A binder that lies against a helical protein surface has to cover hydrophobic side chains while accommodating the polar and charged groups between them, which are costly to take out of water. That was the problem posed by this site on hydroxymethylpyrimidine pyrophosphatase from Eubacteriales. All structures and changes in binding described here were predicted by computation, and none was confirmed by measurement.

Target sequence: MRRNYTVYAVDFDGTLCESVYPGIGAPNIVLISHLIKRREQGNKIILNTCREGRRLQEAVDWCADFGLGFDAINENLPELIEFWGHDCRKIAADVYIDDKAVNKPKYHVPYRSDLFAKT

Starting design, a 90-residue minibinder: EVYLSKKEKNKKIKKLYEKFKKAIDNIKIDIFKDKNISLEAAQEKLEGIHYLIIRVKLKDEGIDALFVFPTTEEKAKEISKKIKELNKKQ

The predicted pose of the binder on its target:
């Protein structure tokens, strides 16, 4: 089945708020506002965080106060698991939002067969 | 106390937000020239969308709200410029 929406995996501490664990720091209000709008547009948001138990519930409730809800928490979307026929360890998303991520370099050195012919 | 634009359930804050949204759409920030009102502006781009962030303080009411508006780069720059000019005259 063709998928026409974007799946976001977003971290909490240092991403949706300043990192002051176990507390909750200042909100990243632009990111929160953006994700609320993306979800209203039919996209899916997975909360992918190291928080668990009470601390996780506190983070979820804090986001809900802003109007940000999640379609899954620390797990893959059910429709993705069903489509693949298994549930992998990685949280599968189209976009990963995390303060501790390094984007791959965007520049590609094109392969050109004529380069080797001229040396 | 700092009020952030959580859920926008407070009727007073929501009304203030809608007033700012209308003013931004029409680029008429001068209507907020008032000693009771303090404005700060910032911009951010995310996934190709420009965001204008406006911090609004209503001193007499003790309101400190942070509003986020998706907009164009041109409009964000113009509104930010007008807010800076407004602040210089106060």
């Amino acid at each position: 089945m063709r998928r026409n929406y974007t799946v976001y995996a977003v971290d909490f501490d240092g991403t949706l708020c300043e990192s002051v664990y176990p507390g909750i720091g200042a909100p990243n209000i632009v990111l929160i506002s953006h994700l609320i709008k993306r979800r209203e547009q039919g996209n899916k948001i997975i909360l992918n965080t190291c928080r668990e138990g009470r601390r996780l519930q506190e983070a979820v409730d804090w986001c809900a106060d802003f109007g940000l809800g999640f379609d899954a928490i620390n797990e893959n979307l059910p429709e993705l698991i069903e489509f693949w026929g298994h549930d992998c360890r990685k949280i599968a998303a189209d976009v990963y939002i995390d303060d501790k991520a390094v984007n791959k370099p965007k520049y590609h050195v094109p392969y050109r067969s004529d380069l080797f012919a001229k040396t | 106390e700092v009020y952030l634009s959580k859920k926008e359930k407070n009727k007073k804050i929501k009304k203030l937000y809608e007033k700012f949204k209308k003013a931004i759409d029409n680029i008429k920030i001068d209507i907020f020239k008032d000693k009771n009102i303090s404005l700060e502006a910032a911009q951010e781009k995310l996934e190709g969308i420009h965001y204008l962030i406006i911090r609004v303080k209503l001193k007499d009411e003790g309101i400190d709200a942070l509003f986020v508006f998706p907009t164009t780069e041109e409009k964000a720059k113009e509104i930010s410029k007008k807010i800076k000019e407004l602040n210089k005259k106060q």

The binder faced the site with its strands and adjoining loops. Each mutant was made from the best design so far and compared with it, and substitutions were carried forward only when predicted binding improved.

The first mutant was Lys6Arg + Lys7His + Leu46Lys. The two lysines had rested against target Asp65, with Lys7 forming a salt bridge, and Leu46, on the second strand, had packed against target His34. The predicted verdict: destabilizing for binding. No reliable binding mode emerged. A lost salt bridge or a charge replacing a hydrophobic contact could each have been responsible.

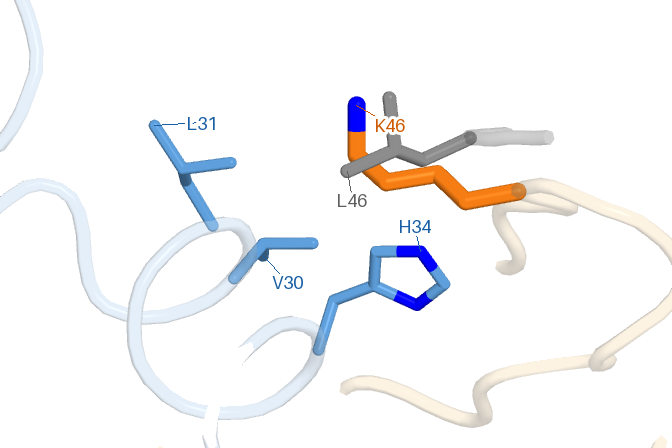
Leu46Lys beside target Val30, Leu31 and His34, with the old side chain gray, the new one orange and target residues blue. Each close-up shows one of several predicted models, with close polar atoms joined by dashes; the text counts only contacts that most of the models share.

Glu44Met + Leu46Ser changed the second strand, where Glu44 had lain against target Val30 and Leu46 against His34. The short version: worse binding was expected. The mutant could not be placed confidently on the target. Serine may have been too small and polar to replace leucine, although its effect was not isolated.

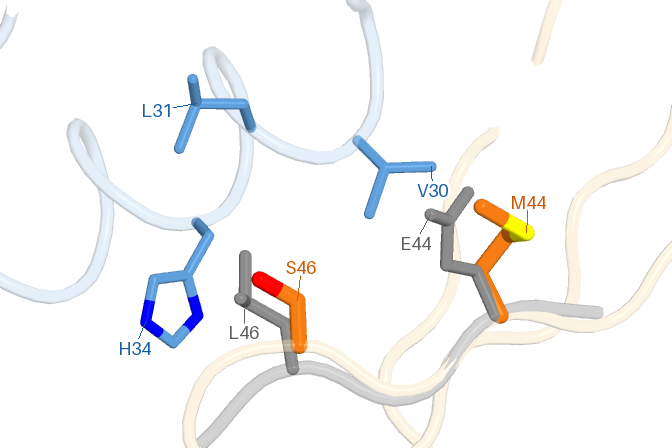
Glu44Met + Leu46Ser laid onto the earlier design's pose, near target Val30, Leu31 and His34.

Glu44Asn + Leu46Tyr replaced the same neighbors of target Val30 and His34. In silico, the pair lowered affinity. The arrangement of the complex was again uncertain, so a large ring at position 46 did not make a workable replacement either, at least alongside asparagine.

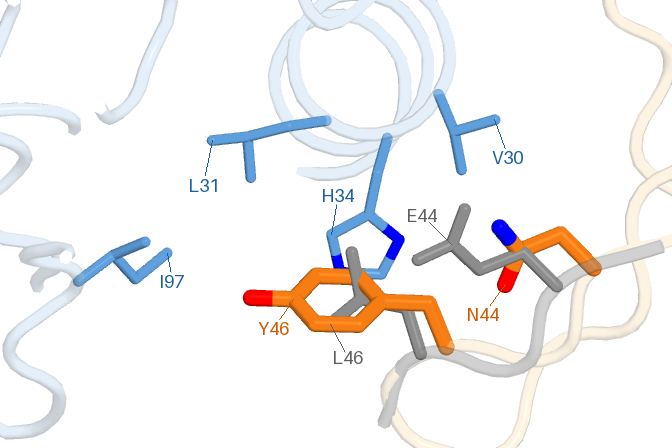
Glu44Asn + Leu46Tyr with target Val30, Leu31, His34 and Ile97.

Lys6Ala + Ile49Val shortened the lysine that met target Asp65 and a third-strand isoleucine that grazed His34. By the model's reckoning, this was about as good a binder as the starting design, which was retained. The binder shifted, with Ala6 just reaching target Phe66 and Val49 still grazing His34. Neither original side chain appeared essential.

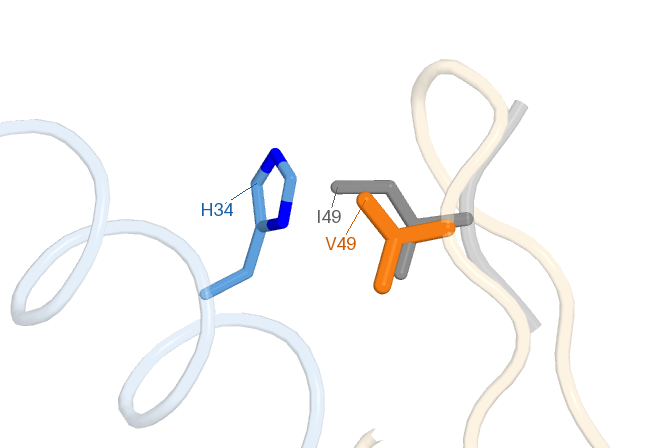
Ile49Val next to target His34.

Leu46Asn + Leu66Arg replaced the leucine against target His34 and another, on the fourth strand, against target Ile29. Predicted affinity decreased. No dependable complex was obtained, but exchanging hydrophobic side chains for polar or charged ones plausibly made these surfaces harder to bury.

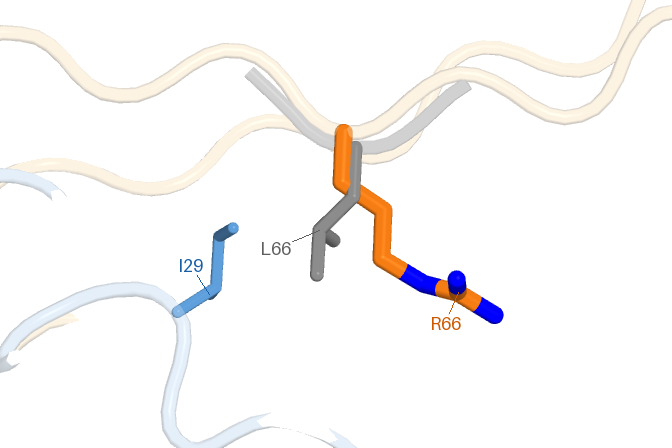
Leu66Arg laid onto the earlier design's pose, beside target Ile29.

Tyr3Phe removed the hydroxyl from a first-strand residue that had made no consistent contact with the target. The computed result was tighter binding, and the substitution was kept. Phe3 settled against target Ile29, Ile32 and Phe66, while binder Glu1 gained a contact with Ser33. This hydrophobic patch probably accepted a plain ring more readily than one bearing a hydroxyl in need of a partner.

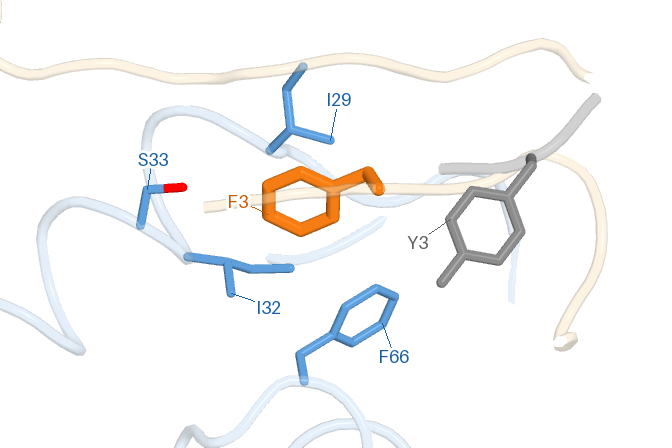
Tyr3Phe among target Ile29, Ile32, Ser33 and Phe66, with the old binder laid onto the new pose.

Next came Glu1Met + Leu66Phe + Pro70Asn. Glu1 had touched target Ser33 and Leu66 had touched Ile29, whereas Pro70, on the fourth strand, had no regular partner. The modelled verdict: stabilizing for binding, so all three were carried forward. Met1 reached beyond Ser33 to target Ile36 and Phe66, the binder's own Phe66 stayed on Ile29, and Asn70 brushed Lys37. Wider hydrophobic coverage was a likely reason, though the credit could not be divided here.

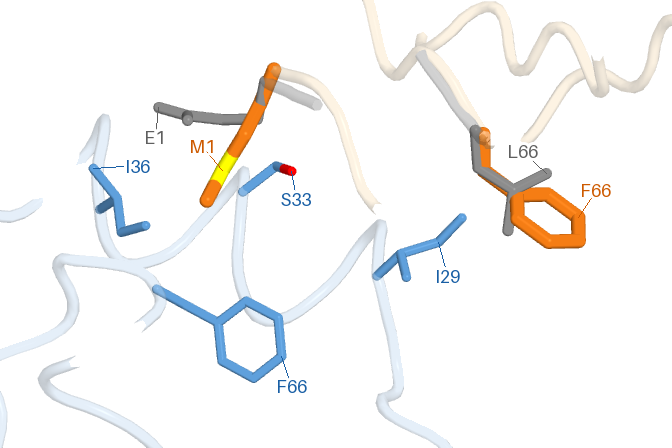
Glu1Met + Leu66Phe with target Ile29, Ser33, Ile36 and Phe66.

Leu46Trp + Glu47Ile + Tyr51Phe changed the residues around target His34. Leu46 now lay against Leu31 as well as His34, the loop residue Glu47 hydrogen-bonded to Tyr8 and His34, and third-strand Tyr51 covered Val30 and hydrogen-bonded to His34. In short, far worse binding was predicted. No convincing placement was found. The substitutions removed hydrogen-bonding groups and added bulk, and either could have disrupted the fit.

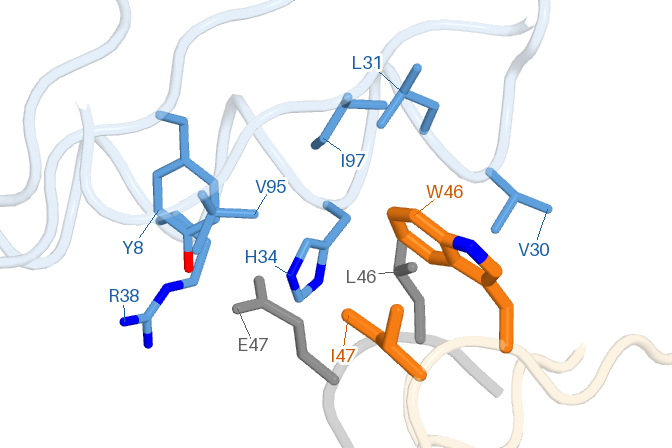
Leu46Trp + Glu47Ile amid target residues including Tyr8, Leu31, His34 and Arg38.

Glu44Phe + Leu46Asp altered the contacts with target Val30 and with Leu31 and His34, respectively. In silico, affinity fell sharply, and the binding geometry was left unresolved. Burying a carboxylate against Leu31 would probably be costly. Every replacement of Leu46 had accompanied a predicted loss, though always together with other substitutions.

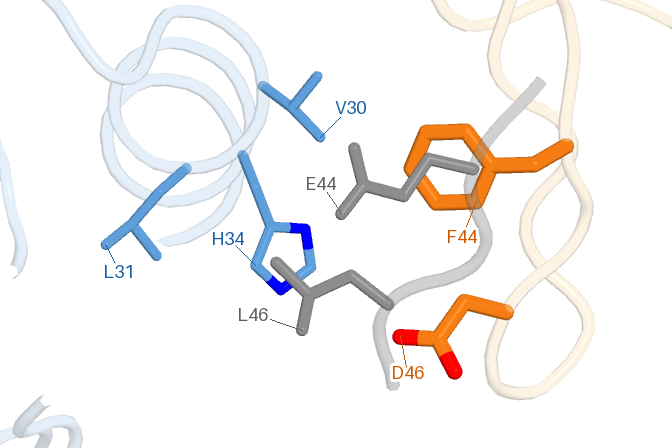
Glu44Phe + Leu46Asp facing target Val30, Leu31 and His34.

Tyr51Leu exchanged the residue that lay across target Val30 and His34 and hydrogen-bonded to the histidine. The model rated this mutant a much weaker binder than the best design so far and could not position it reliably. As a lone substitution, it showed the importance of Tyr51, presumably because leucine offered neither the broad ring nor the hydroxyl.

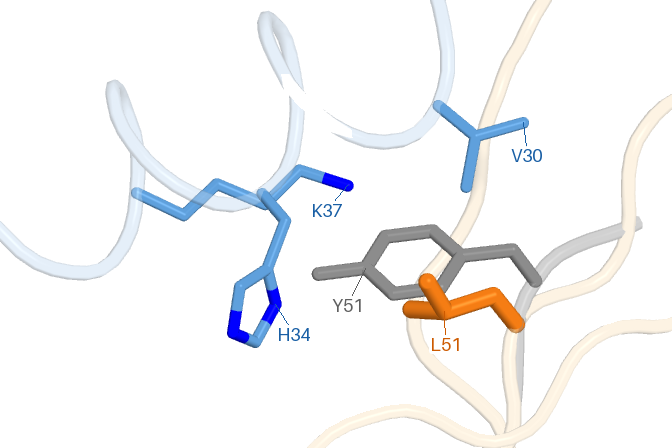
Tyr51Leu with target Val30, His34 and Lys37.

Met1Glu + Lys28Asn restored the original residue where methionine had touched target Ser33, Ile36 and Phe66, and changed a loop lysine with no lasting contact. Modelled affinity decreased. Glu1 held only Ser33 and sat near the like charge of target Glu40, while Asn28 stayed unengaged. Added packing of binder Phe3 on Ser33 and Lys7 on Asp65 did not compensate. Lost hydrophobic contact and repulsion at position 1 were the likeliest causes.

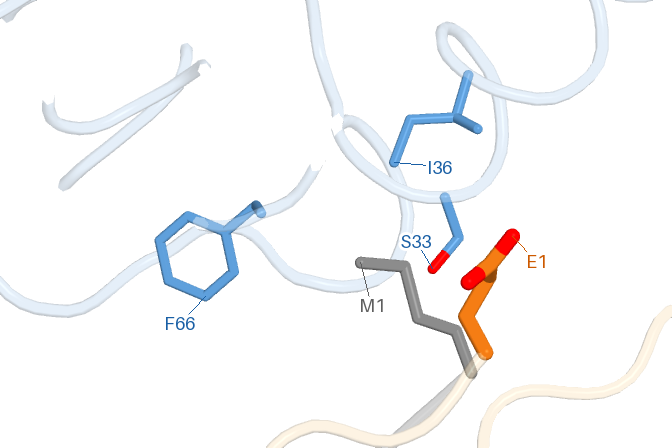
Met1Glu near target Ser33, Ile36 and Phe66.

Phe3Asp + Glu47Arg replaced the ring on target Ile29, Ile32 and Phe66 and the glutamate bonded to Tyr8 and His34. The calculation gave far weaker binding, with no trustworthy structure for the complex. Either change looked unfavorable: aspartate brought charge to a hydrophobic patch, and arginine put a positive group near target Arg38.

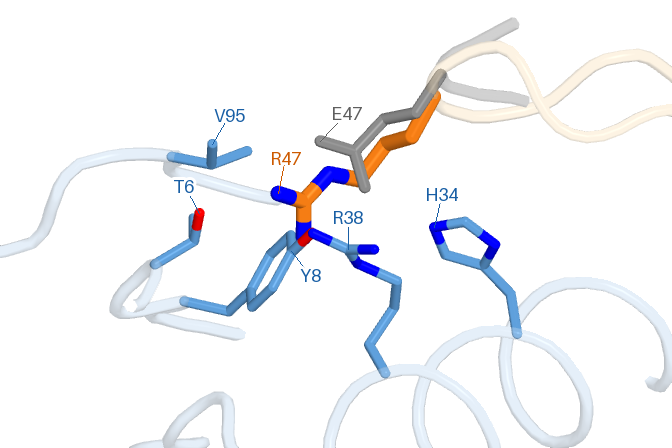
Glu47Arg laid onto the earlier design's pose, with target residues including Tyr8, His34 and Arg38.

Tyr51Phe + Ile53Val trimmed two third-strand residues that touched target Val30, the tyrosine also bonding to His34. The predicted verdict: destabilizing for binding. Phe51 still covered Val30 and His34 but lacked the hydrogen bond, and Val53 only skimmed Ile29 and Val30. The loss was milder than with Tyr51Leu, suggesting that the ring itself was useful; the cost of removing the hydroxyl could not be separated from that of shortening Ile53.

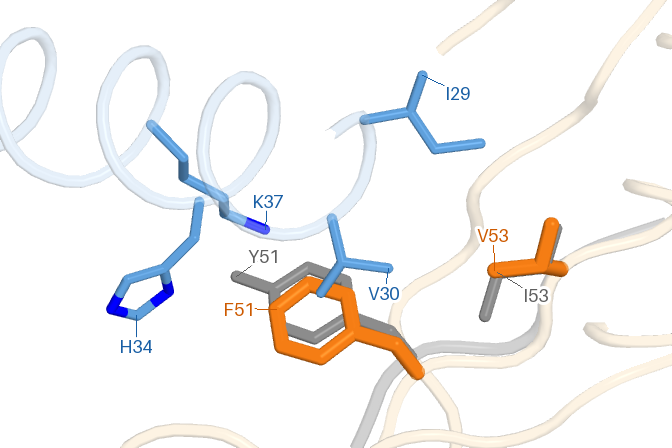
Tyr51Phe + Ile53Val beside target Ile29, Val30, His34 and Lys37.

Met1Leu + Phe3Ile + Asn70Lys changed the pair covering target Ile29, Ile32, Ile36 and Phe66, along with the asparagine that brushed Lys37. In brief, binding was expected to be worse. Leu1 touched only Ser33, Ile3 lost Ile32, and Lys70 made no stable contact. Hydrophobic character alone seemed insufficient without the right reach and shape, and target Lys37 may also have repelled the new lysine.

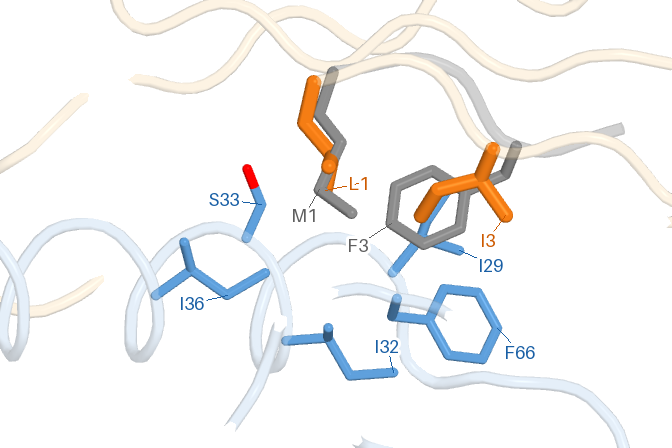
Met1Leu + Phe3Ile with target Ile29, Ile32, Ser33, Ile36 and Phe66.

Ile49Glu + Lys89Ser replaced the isoleucine that grazed target His34 and a lysine in the binder's second helix with no persistent contact. In silico, the pair raised affinity, and both were kept. Glu49 lay against His34 and formed a salt bridge with target Lys37, while Ser89 remained unengaged. Binder Glu47 gave up its packing on His34 but gained a salt bridge and a backbone hydrogen bond with Arg38, and Asn70 hydrogen-bonded to Lys37. Better pairing with these basic target residues probably explained the gain.

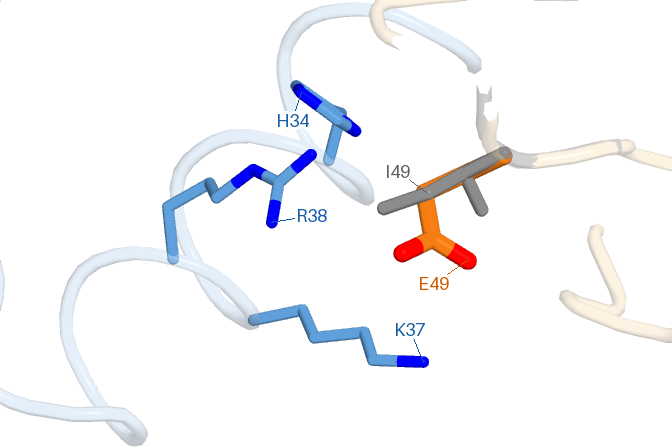
Ile49Glu near target His34, Lys37 and Arg38.

Ser5Ala + Lys7Gly changed a first-strand serine without a regular target partner and the loop lysine that formed a salt bridge with Asp65. By the model's reckoning, this was a stronger binder than the best design so far, and both substitutions were adopted. Neither new residue engaged the target consistently, so the contacts did not explain the improvement.

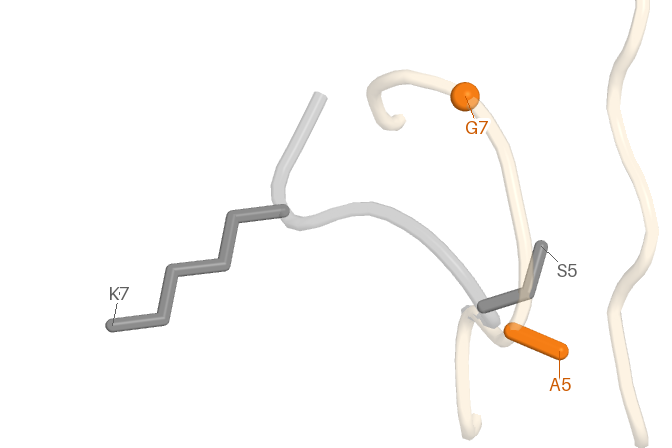
Ser5Ala + Lys7Gly with the old binder laid onto the new pose and no target residue close enough to draw.

Phe3Tyr + Glu49Ile restored two starting residues. Phe3 had covered target Ile29, Ile32 and Phe66, and Glu49 by now paired with both Lys37 and Arg38. Predicted affinity dropped steeply. Tyr3 touched target Pro27, Ile29 and Phe66 but missed Ile32, and Ile49 merely grazed His34. Binder Met1 also lost Ile36, and Glu47 lost its bonds to Arg38. The reversals seemed to disturb the hydrophobic and charged regions together.

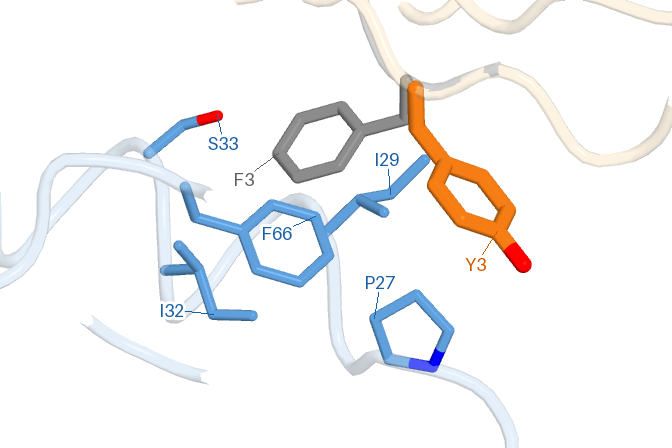
Phe3Tyr among target Pro27, Ile29, Ile32, Ser33 and Phe66.

The best design overall carried Glu1Met + Tyr3Phe + Ser5Ala + Lys7Gly + Ile49Glu + Leu66Phe + Pro70Asn + Lys89Ser. It was predicted to bind far better than the starting design, with a confidently modelled interface.

Final sequence: MVFLAKGEKNKKIKKLYEKFKKAIDNIKIDIFKDKNISLEAAQEKLEGEHYLIIRVKLKDEGIDAFFVFNTTEEKAKEISKKIKELNKSQ

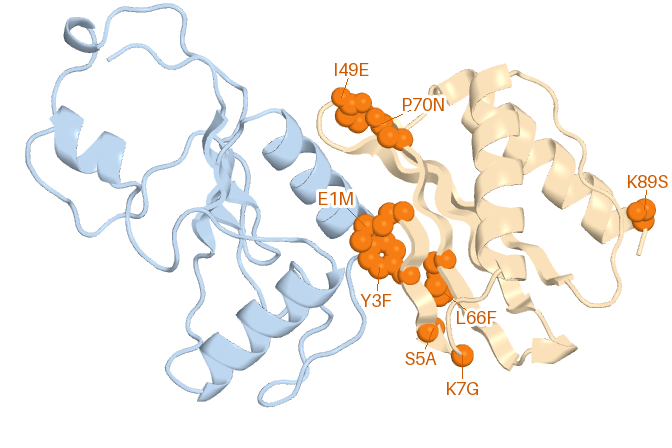
The whole final complex, with the target pale blue, the binder pale orange and side chains that differ from the start as orange spheres.

On the target's hydrophobic patch of Ile29, Ile32, Ile36 and Phe66, the predictions favored a long, flexible methionine at binder position 1 and a plain aromatic ring at position 3. Around target Val30, Leu31 and His34, they favored leucine at 46 and a hydrogen-bonding tyrosine at 51. Binder Glu44 and Ile53 added packing on Val30, as did binder Phe66 and Val68 on Ile29. At the polar edge formed by target Tyr8, His34, Lys37 and Arg38, the preferred partners were glutamates at 47 and 49, accompanied by a neutral amide at 70. The salt bridge to target Asp65 appeared dispensable.

The predictions disfavored acidic or branched aliphatic residues at positions 1 and 3, a hydroxyl on the ring at 3, polar or bulky replacements for Leu46, loss of the ring at 51, and removal of the acids facing Lys37 and Arg38. Most of these preferences were inferred from combined substitutions; those for Phe3 over tyrosine and Tyr51 over leucine rested on single changes.